# Nanobody design against a Chryseobacterium immunity protein

The target is immunity protein 51 of a polymorphic toxin system from Chryseobacterium, possibly a single domain of it.

Target sequence: MGIILNNNVVWGPKKAISEAFFEDISYIIKDKKDYDILQLEIDKSIFYYTWTLDYRNKSLSDLLLFSSLVDMLIEKFDEIYEDRLNENIIQVYKSSISDLRNILIKSIENY

Starting nanobody (VHH): DVQLQASGGGSVQAGGSLRLSCVASQNVSSMNLVGWYRQVPGSQRERVALILNNSPDYAGSVEGRFTISRDNAKNSIYLQMNNLKPEDSAVYYCRALVGEFYWGQGTQVTVSS

Predicted complex (target, then binder):
């Protein structure tokens, strides 16, 4: 499903990209104390096959924490997918994360 | 309460360069978002460049020509503007997020053909 933001702005990529995104962000924050609550939400969404985070009723600090996670994935993306970077689906995924970052910037600016 | 003081505006011919500075009253390393916005008369302020979580974002019209940076030692945010065009003429404002958003005073940039 994806990420729901304020004013019902939705980042909703195709199922395969949503699944990869949740698995990747779960992996990136493993054992990072500042992300413990977010880790639980991500892992619950994976476990119940909902593939969704909803930020419409969360604080600005929650939104900023999520934005820092998205930026960690962008920074590590080429390392994670190094041998697959020439695949079309991986380039679509990378572009989708960039779109999410743009949506997050707008949501933070307008909070 | 955060105070932001912008400077470095002026008049320059097209193709020229300017460097804008914004000095903050608090440590800029603790700011979640710092940025530069601009406004021409009759329009809303528009994003020019910002840093969120140590990574920049640029408006398409300035990408490759402008560079945003942060200097924690000087509590300052910079905008290096190269290859300036008349359409870059505007009042430029710095902005920061520390719990809530704060704006600096504007500094005028005027680019002549």
């Amino acid at each position: 499903m994806g990420i729901i933001l304020n004013n019902n702005v939705v980042w909703g990529p195709k199922k395969a990209i949503s699944e990869a995104f949740f698995e990747d962000i779960s992996y990136i924050i493993k054992d990072k104390k500042d992300y413990d609550i977010l880790q639980l939400e991500i892992d619950k969404s994976i476990f119940y096959y909902t593939w969704t985070l909803d930020y419409r009723n969360k604080s600005l600090s929650d939104l900023l924490l999520f934005s820092s996670l998205v930026d960690m994935l962008i920074e590590k993306f080429d390392e994670i997918y190094e041998d697959r970077l020439n695949e079309n689906i991986i380039q679509v995924y990378k572009s989708s994360i960039s779109d999410l970052r743009n949506i997050l910037i707008k949501s933070i600016e307008n909070y | 309460d955060v105070q932001l003081q912008a400077s470095g505006g002026g008049s320059v011919q097209a193709g020229g360069s300017l460097r804008l500075s914004c000095v903050a009253s608090q440590n800029v390393s603790s700011m979640n978002l710092v940025g530069w916005y601009r406004q021409v008369p009759g329009s809303q302020r528009e994003r020019v460049a910002l840093i969120l979580n140590n990574s920049p974002d640029y408006a398409g019209s300035v990408e490759g020509r402008f560079t945003i940076s942060r200097d924690n030692a000087k509590n300052s945010i910079y905008l290096q503007m190269n290859n300036l065009k008349p359409e870059d003429s505007a009042v430029y404002y710095c902005r920061a997020l520390v719990g809530e958003f704060y704006w600096g005073q504007g500094t005028q940039v005027t680019v002549s053909s």

The site is helical, with the target's hydrophobic L60, L64, I74, I105 and I108 lying among polar S67 and S68, acidic D71, E75 and E109, and basic R101 and K106. Numbering is sequential along each chain and follows no antibody scheme.

At the start, the binder's CDR1 rests on target L64, its CDR2 spans target residues from S67 and D71 to R101 and I108, and its CDR3 covers target L60, L64, I108 and E109. From the binder's framework, Y37 hydrogen-bonds to target E109, and R47 forms a salt bridge with the same glutamate.

None of these binders has been made or assayed, so all structures and outcomes are predictions. Each variant is built on, and compared with, the best design so far, called the template.

## 1. N53P+L97S

This pair is far inferior by the score. In the template, CDR2 residue N53 hydrogen-bonds to target S67 and D71, while CDR3 residue L97 lies against target L60 and L64. The variant cannot be placed reliably. Proline lacks the amide and serine offers little hydrophobic surface, so either loss could be responsible.

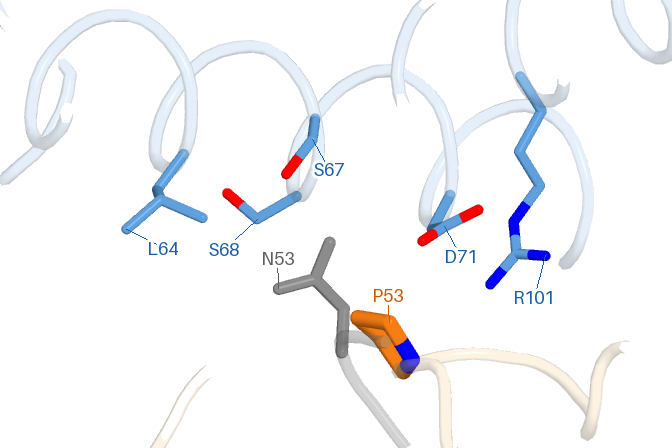
N53P overlaid on the template's pose near target S67, S68 and D71, with the old side chain gray, the new one orange and target residues blue. These views use one predicted model apiece and draw its polar contacts as dashes; some don't hold up in repeat predictions, and the text doesn't count them.

## 2. R95A

R95A is predicted to diminish binding sharply. The arginine, in CDR3, only grazes target E109, yet alanine leaves the binder without a dependable pose. So light a contact does not explain the loss; the arginine may support the loop or complement the nearby negative charge.

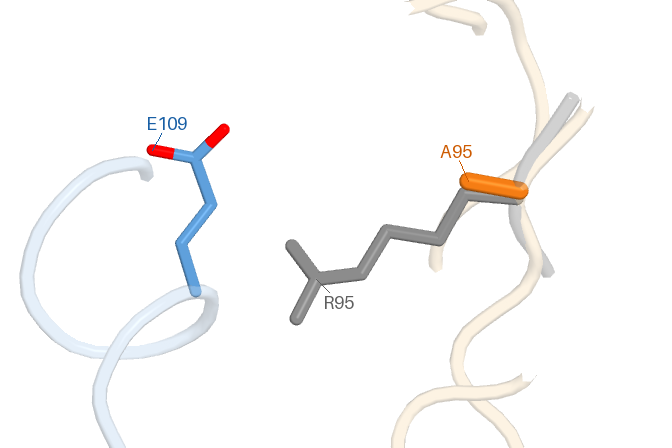
R95A overlaid on the template's pose, beside target E109.

## 3. R95L

Leucine at the same position is also far inferior by the score, and the docking is again uncertain. It restores some of the bulk that alanine lacks, which suggests that hydrophobic filling cannot replace arginine near target E109.

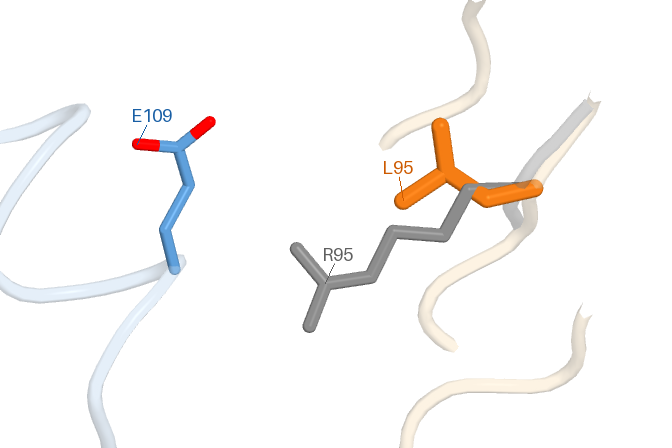
R95L superimposed on the template's pose, with target E109.

## 4. R95K

Lysine is predicted to diminish binding, though less severely than alanine or leucine. Binder K95 keeps the faint contact with target E109. Positive charge therefore seems to supply part of what is needed, with arginine's reach or its guanidinium group perhaps supplying the rest.

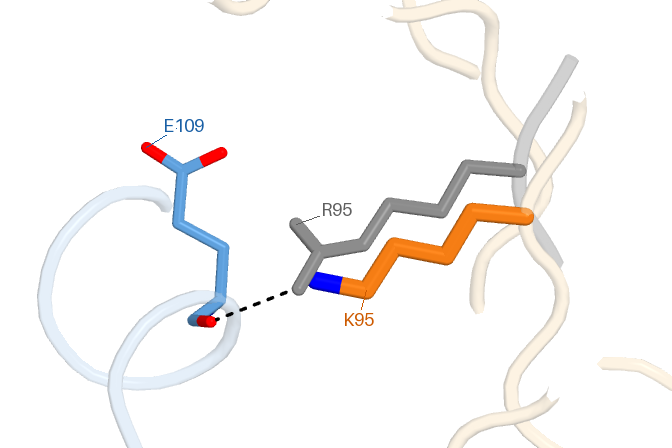
R95K next to target E109.

## 5. L52Y+S55P

By the score, these CDR2 substitutions are far inferior. Binder L52 and S55 both make backbone hydrogen bonds to target R101, and L52 also leans on target I108. No trustworthy pose emerges for the variant. Tyrosine may crowd the interface or proline may distort the loop, but their effects are not separated.

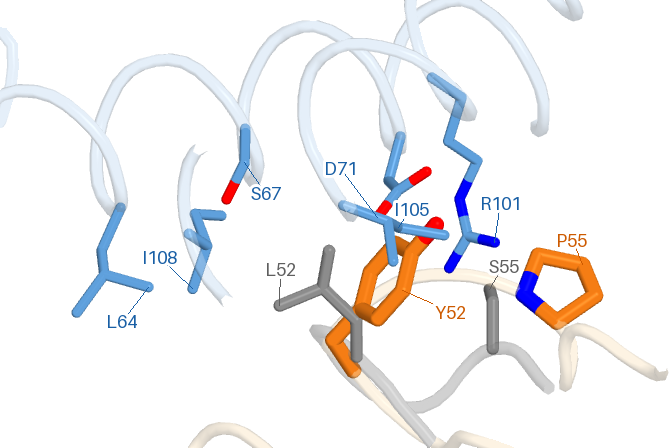
L52Y+S55P overlaid on the template's pose, near target R101, I105 and I108.

## 6. N32T+G99A

Predicted binding diminishes with this pair. In CDR1, T32 rests on target L64 as asparagine does, and in CDR3, A99 stays as marginal to target L60 as glycine. The contacts offer no explanation, although a branched threonine or the loss of a flexible glycine could alter loop shape.

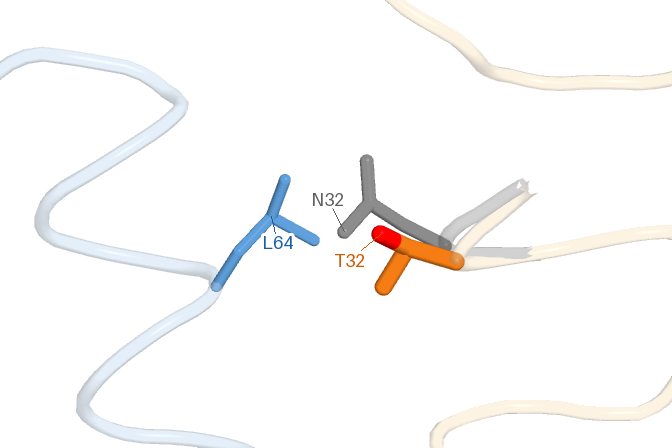
N32T against target L64.

## 7. F101Y

This CDR3 substitution is inferior by the score. Binder F101 lies against target I108 and E109, whereas tyrosine gives up that packing for a hydrogen bond to the backbone of I108. The new bond apparently does not repay the lost ring contact.

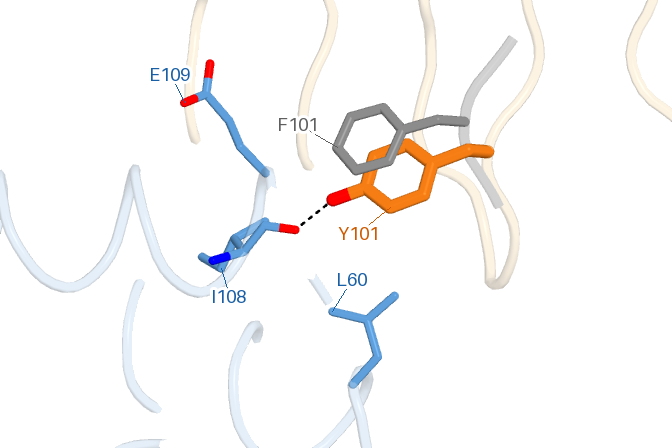
F101Y with target L60, I108 and E109.

## 8. M31F

The score is essentially unchanged by M31F. Neither side chain at this CDR1 position keeps a consistent contact with the target, which probably explains the indifference. The starting design remains the template.

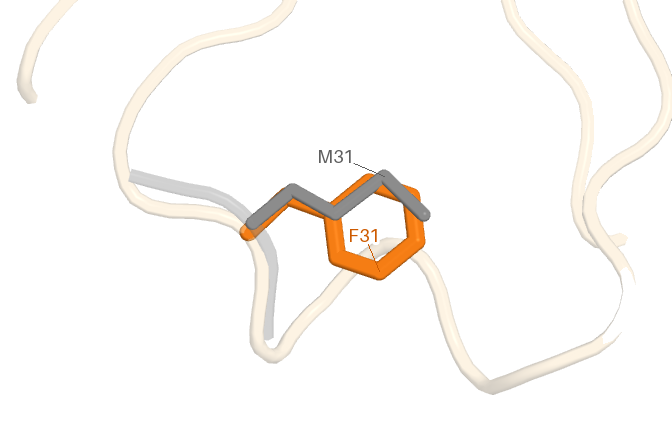
M31F, with no target residue near enough to be drawn.

## 9. L52Y+G99W

Together these substitutions are predicted to diminish binding greatly. The template's L52 engages target R101 and I108, and its G99 brushes target L60, but the variant has no settled placement. Both variants containing L52Y fare badly, which casts suspicion on the tyrosine without isolating it, since tryptophan could also disrupt CDR3.

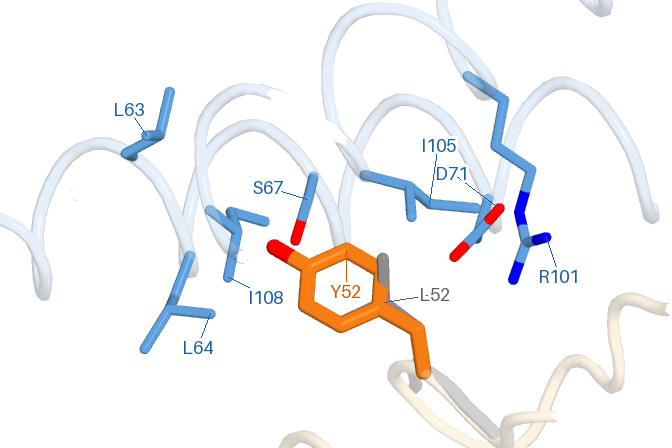
L52Y superimposed on the template's pose, among target L64, R101, I105 and I108.

## 10. D57F+R95Y

The score rates this variant far inferior. It replaces CDR2 residue D57, which sits on target I105, along with the binder's arginine near target E109, and yields no reliable complex. Given the single substitutions at binder position 95, losing arginine may be enough, so the effect of D57F remains unknown.

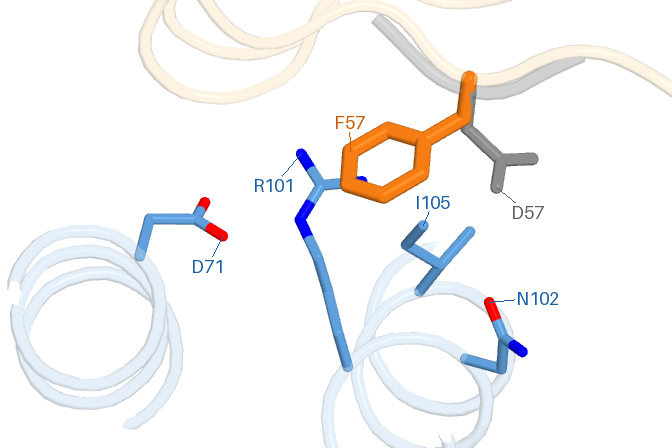
D57F overlaid on the template's pose, near target R101, N102 and I105.

## 11. N32Q+D57T

This pair is predicted to boost binding and becomes the template. Binder Q32 maintains the contact with target L64, while binder T57 stays on target I105 and adds a hydrogen bond to target R101. Threonine's methyl and hydroxyl groups plausibly suit this mixed surface, though the gain cannot be assigned to either substitution alone.

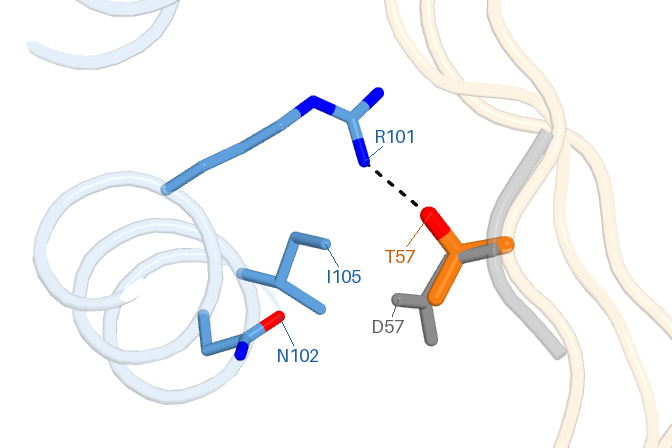
D57T with target R101, N102 and I105.

## 12. L50W

Against the new template, L50W is far inferior by the score. The CDR2 leucine makes a hydrophobic contact with target I105, and with tryptophan the binder's placement becomes uncertain. The indole ring is probably too large for the space.

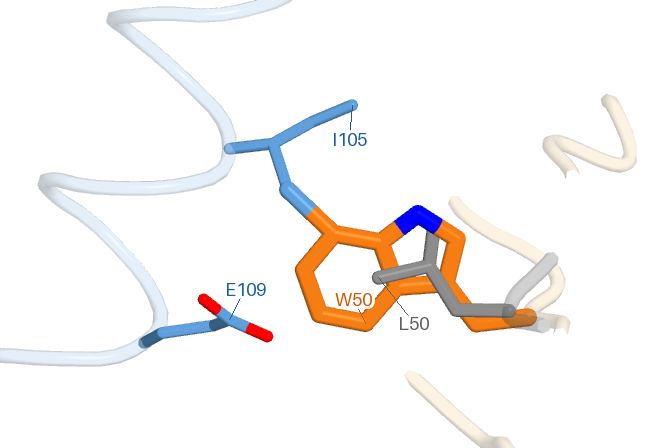
L50W near target I105 and E109.

## 13. N53K

N53K is predicted to diminish binding steeply. The asparagine's hydrogen bonds to target S67 and D71 disappear, and lysine merely skims target S68. Binder L52 and S55 also lose their backbone bonds to target R101, although binder L50 gains contact with target E109. The compact amide seems to hold CDR2 in position, which lysine fails to do despite the acidic surface nearby.

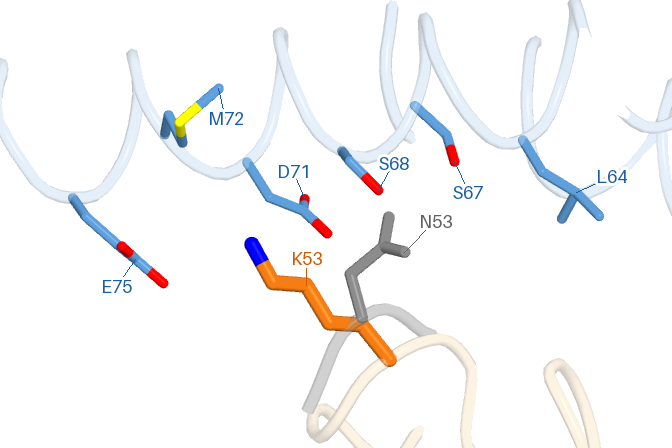
N53K with target S67, S68, D71 and E75.

## 14. L33F

Phenylalanine at this CDR1 position is superior by the score. Leucine scarcely reaches target I108, whereas the ring packs against both I108 and E109 of the target, probably filling space left open before. L33F joins N32Q+D57T in the template.

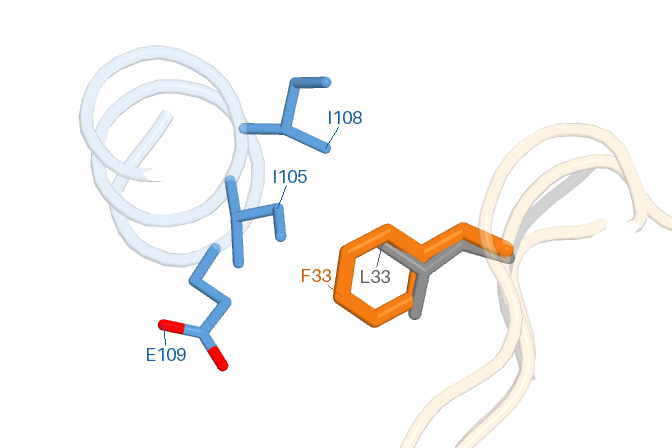
L33F beside target I105, I108 and E109.

## 15. Q32W+G99R

Predicted binding is greatly diminished in this variant. Binder W32 still lies on target L64, and binder R99, like the glycine, hardly meets target L60. These similar contacts do not account for the drop; added bulk in either loop is a possible cause.

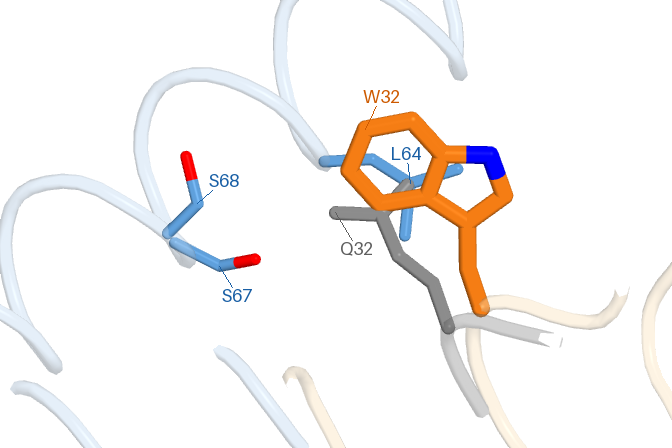
Q32W with target L64, S67 and S68.

## 16. L50F+F101Y

This combination is far inferior by the score. In the template, binder L50 meets target I105 and binder F101 meets target I108 and E109, but the variant has no credible pose. F101Y is already unfavorable alone on the starting design, and phenylalanine at binder position 50 may add the crowding suspected for tryptophan.

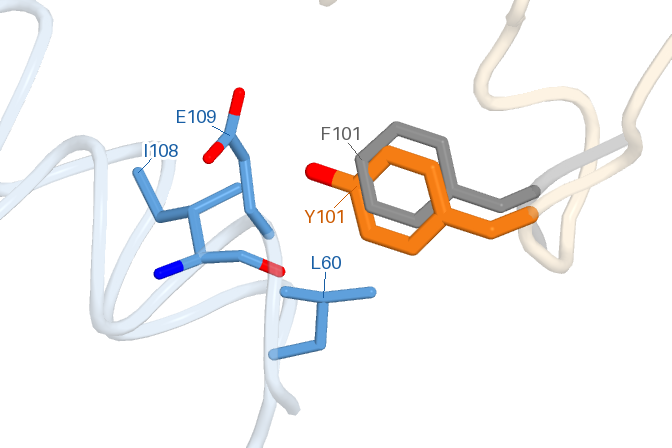
F101Y near target L60, I108 and E109.

## 17. N53S+R95Q

These substitutions are predicted to diminish binding severely. Binder N53 bonds to target S67 and D71, and in this template binder R95 hydrogen-bonds to the backbone of target E109. The variant cannot be docked with confidence. Both replacements are polar, but serine may be too short and glutamine lacks the charge.

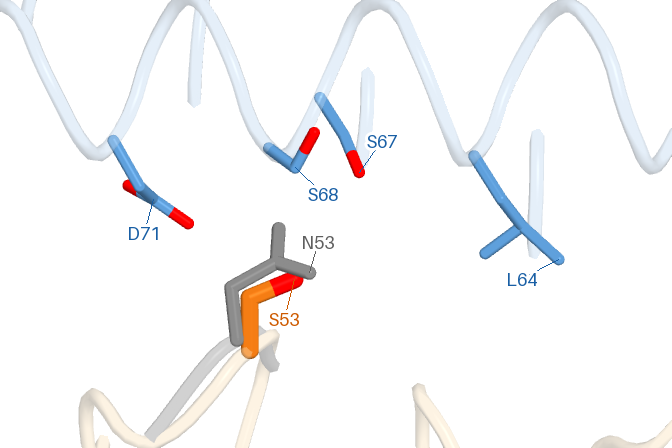
N53S overlaid on the template's pose, near target S67, S68 and D71.

## 18. S55R+E100Q

By the score this pair is superior, and both substitutions are kept. In CDR2, R55 retains the backbone hydrogen bond to target R101, adds salt bridges to target D71 and E75, and lies along target I74 and R101. These gains appear to outweigh the like charge of R101 and the loss of binder L52's packing on target I108. CDR3 position 100 has no stable target contact before or after, so R55 is the likelier contributor, though it is not tested alone.

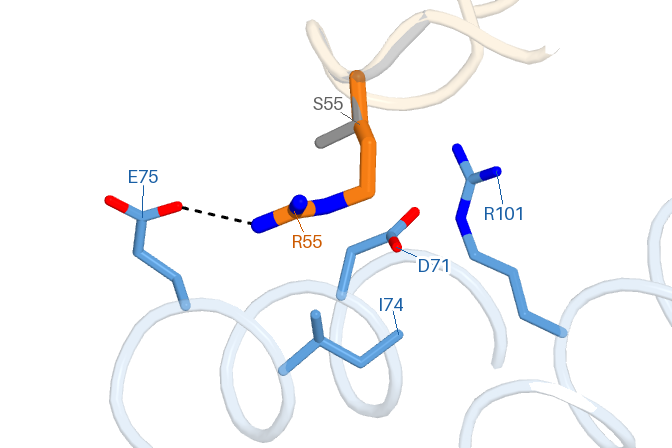
S55R among target D71, I74, E75 and R101.

## The final design and what the target favors

The best design carries N32Q+L33F+S55R+D57T+E100Q. It is far superior to the starting nanobody by the score, and its interface is predicted with confidence.

Final sequence: DVQLQASGGGSVQAGGSLRLSCVASQNVSSMQFVGWYRQVPGSQRERVALILNNRPTYAGSVEGRFTISRDNAKNSIYLQMNNLKPEDSAVYYCRALVGQFYWGQGTQVTVSS

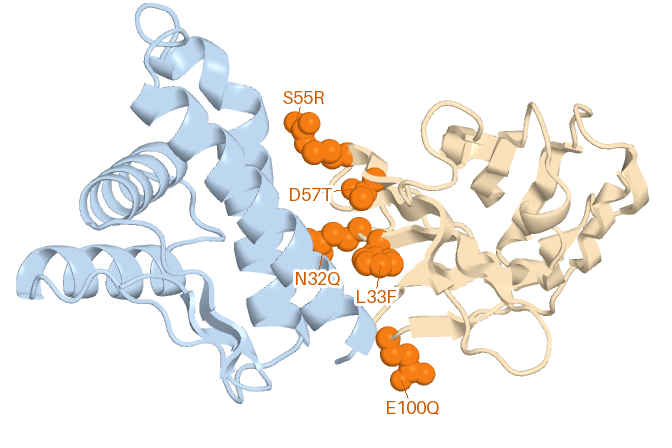
The whole final complex, with the target pale blue, the binder pale orange and side chains that differ from the start as orange spheres.

The predictions favor a binder with hydrophobic side chains of well-matched size: L97 on target L60 and L64, L50 on target I105, and phenylalanines at 33 and 101 on target I108. Around target E109, the binder's Y37, R47 and R95 supply polar and charged partners. The two framework residues are never varied, while arginine outperforms every alternative tried at 95.

In CDR2, the predictions favor asparagine at 53 for target S67 and D71, and retaining L52 with its backbone bond to target R101. They also favor, as members of pairs, a long cationic R55 reaching target D71 and E75, a small polar T57 at target R101 and I105, and Q32 in CDR1, which in the final model also hydrogen-bonds to the backbone of target L64.

On the binder, the predictions argue against replacing N53 or R95, placing tryptophan at 50, or adding a hydroxyl to F101. Aromatics at 32 or 52, phenylalanine at 50, proline in CDR2, serine at 97 and side chains in place of G99 also look unfavorable, though that evidence comes only from paired substitutions.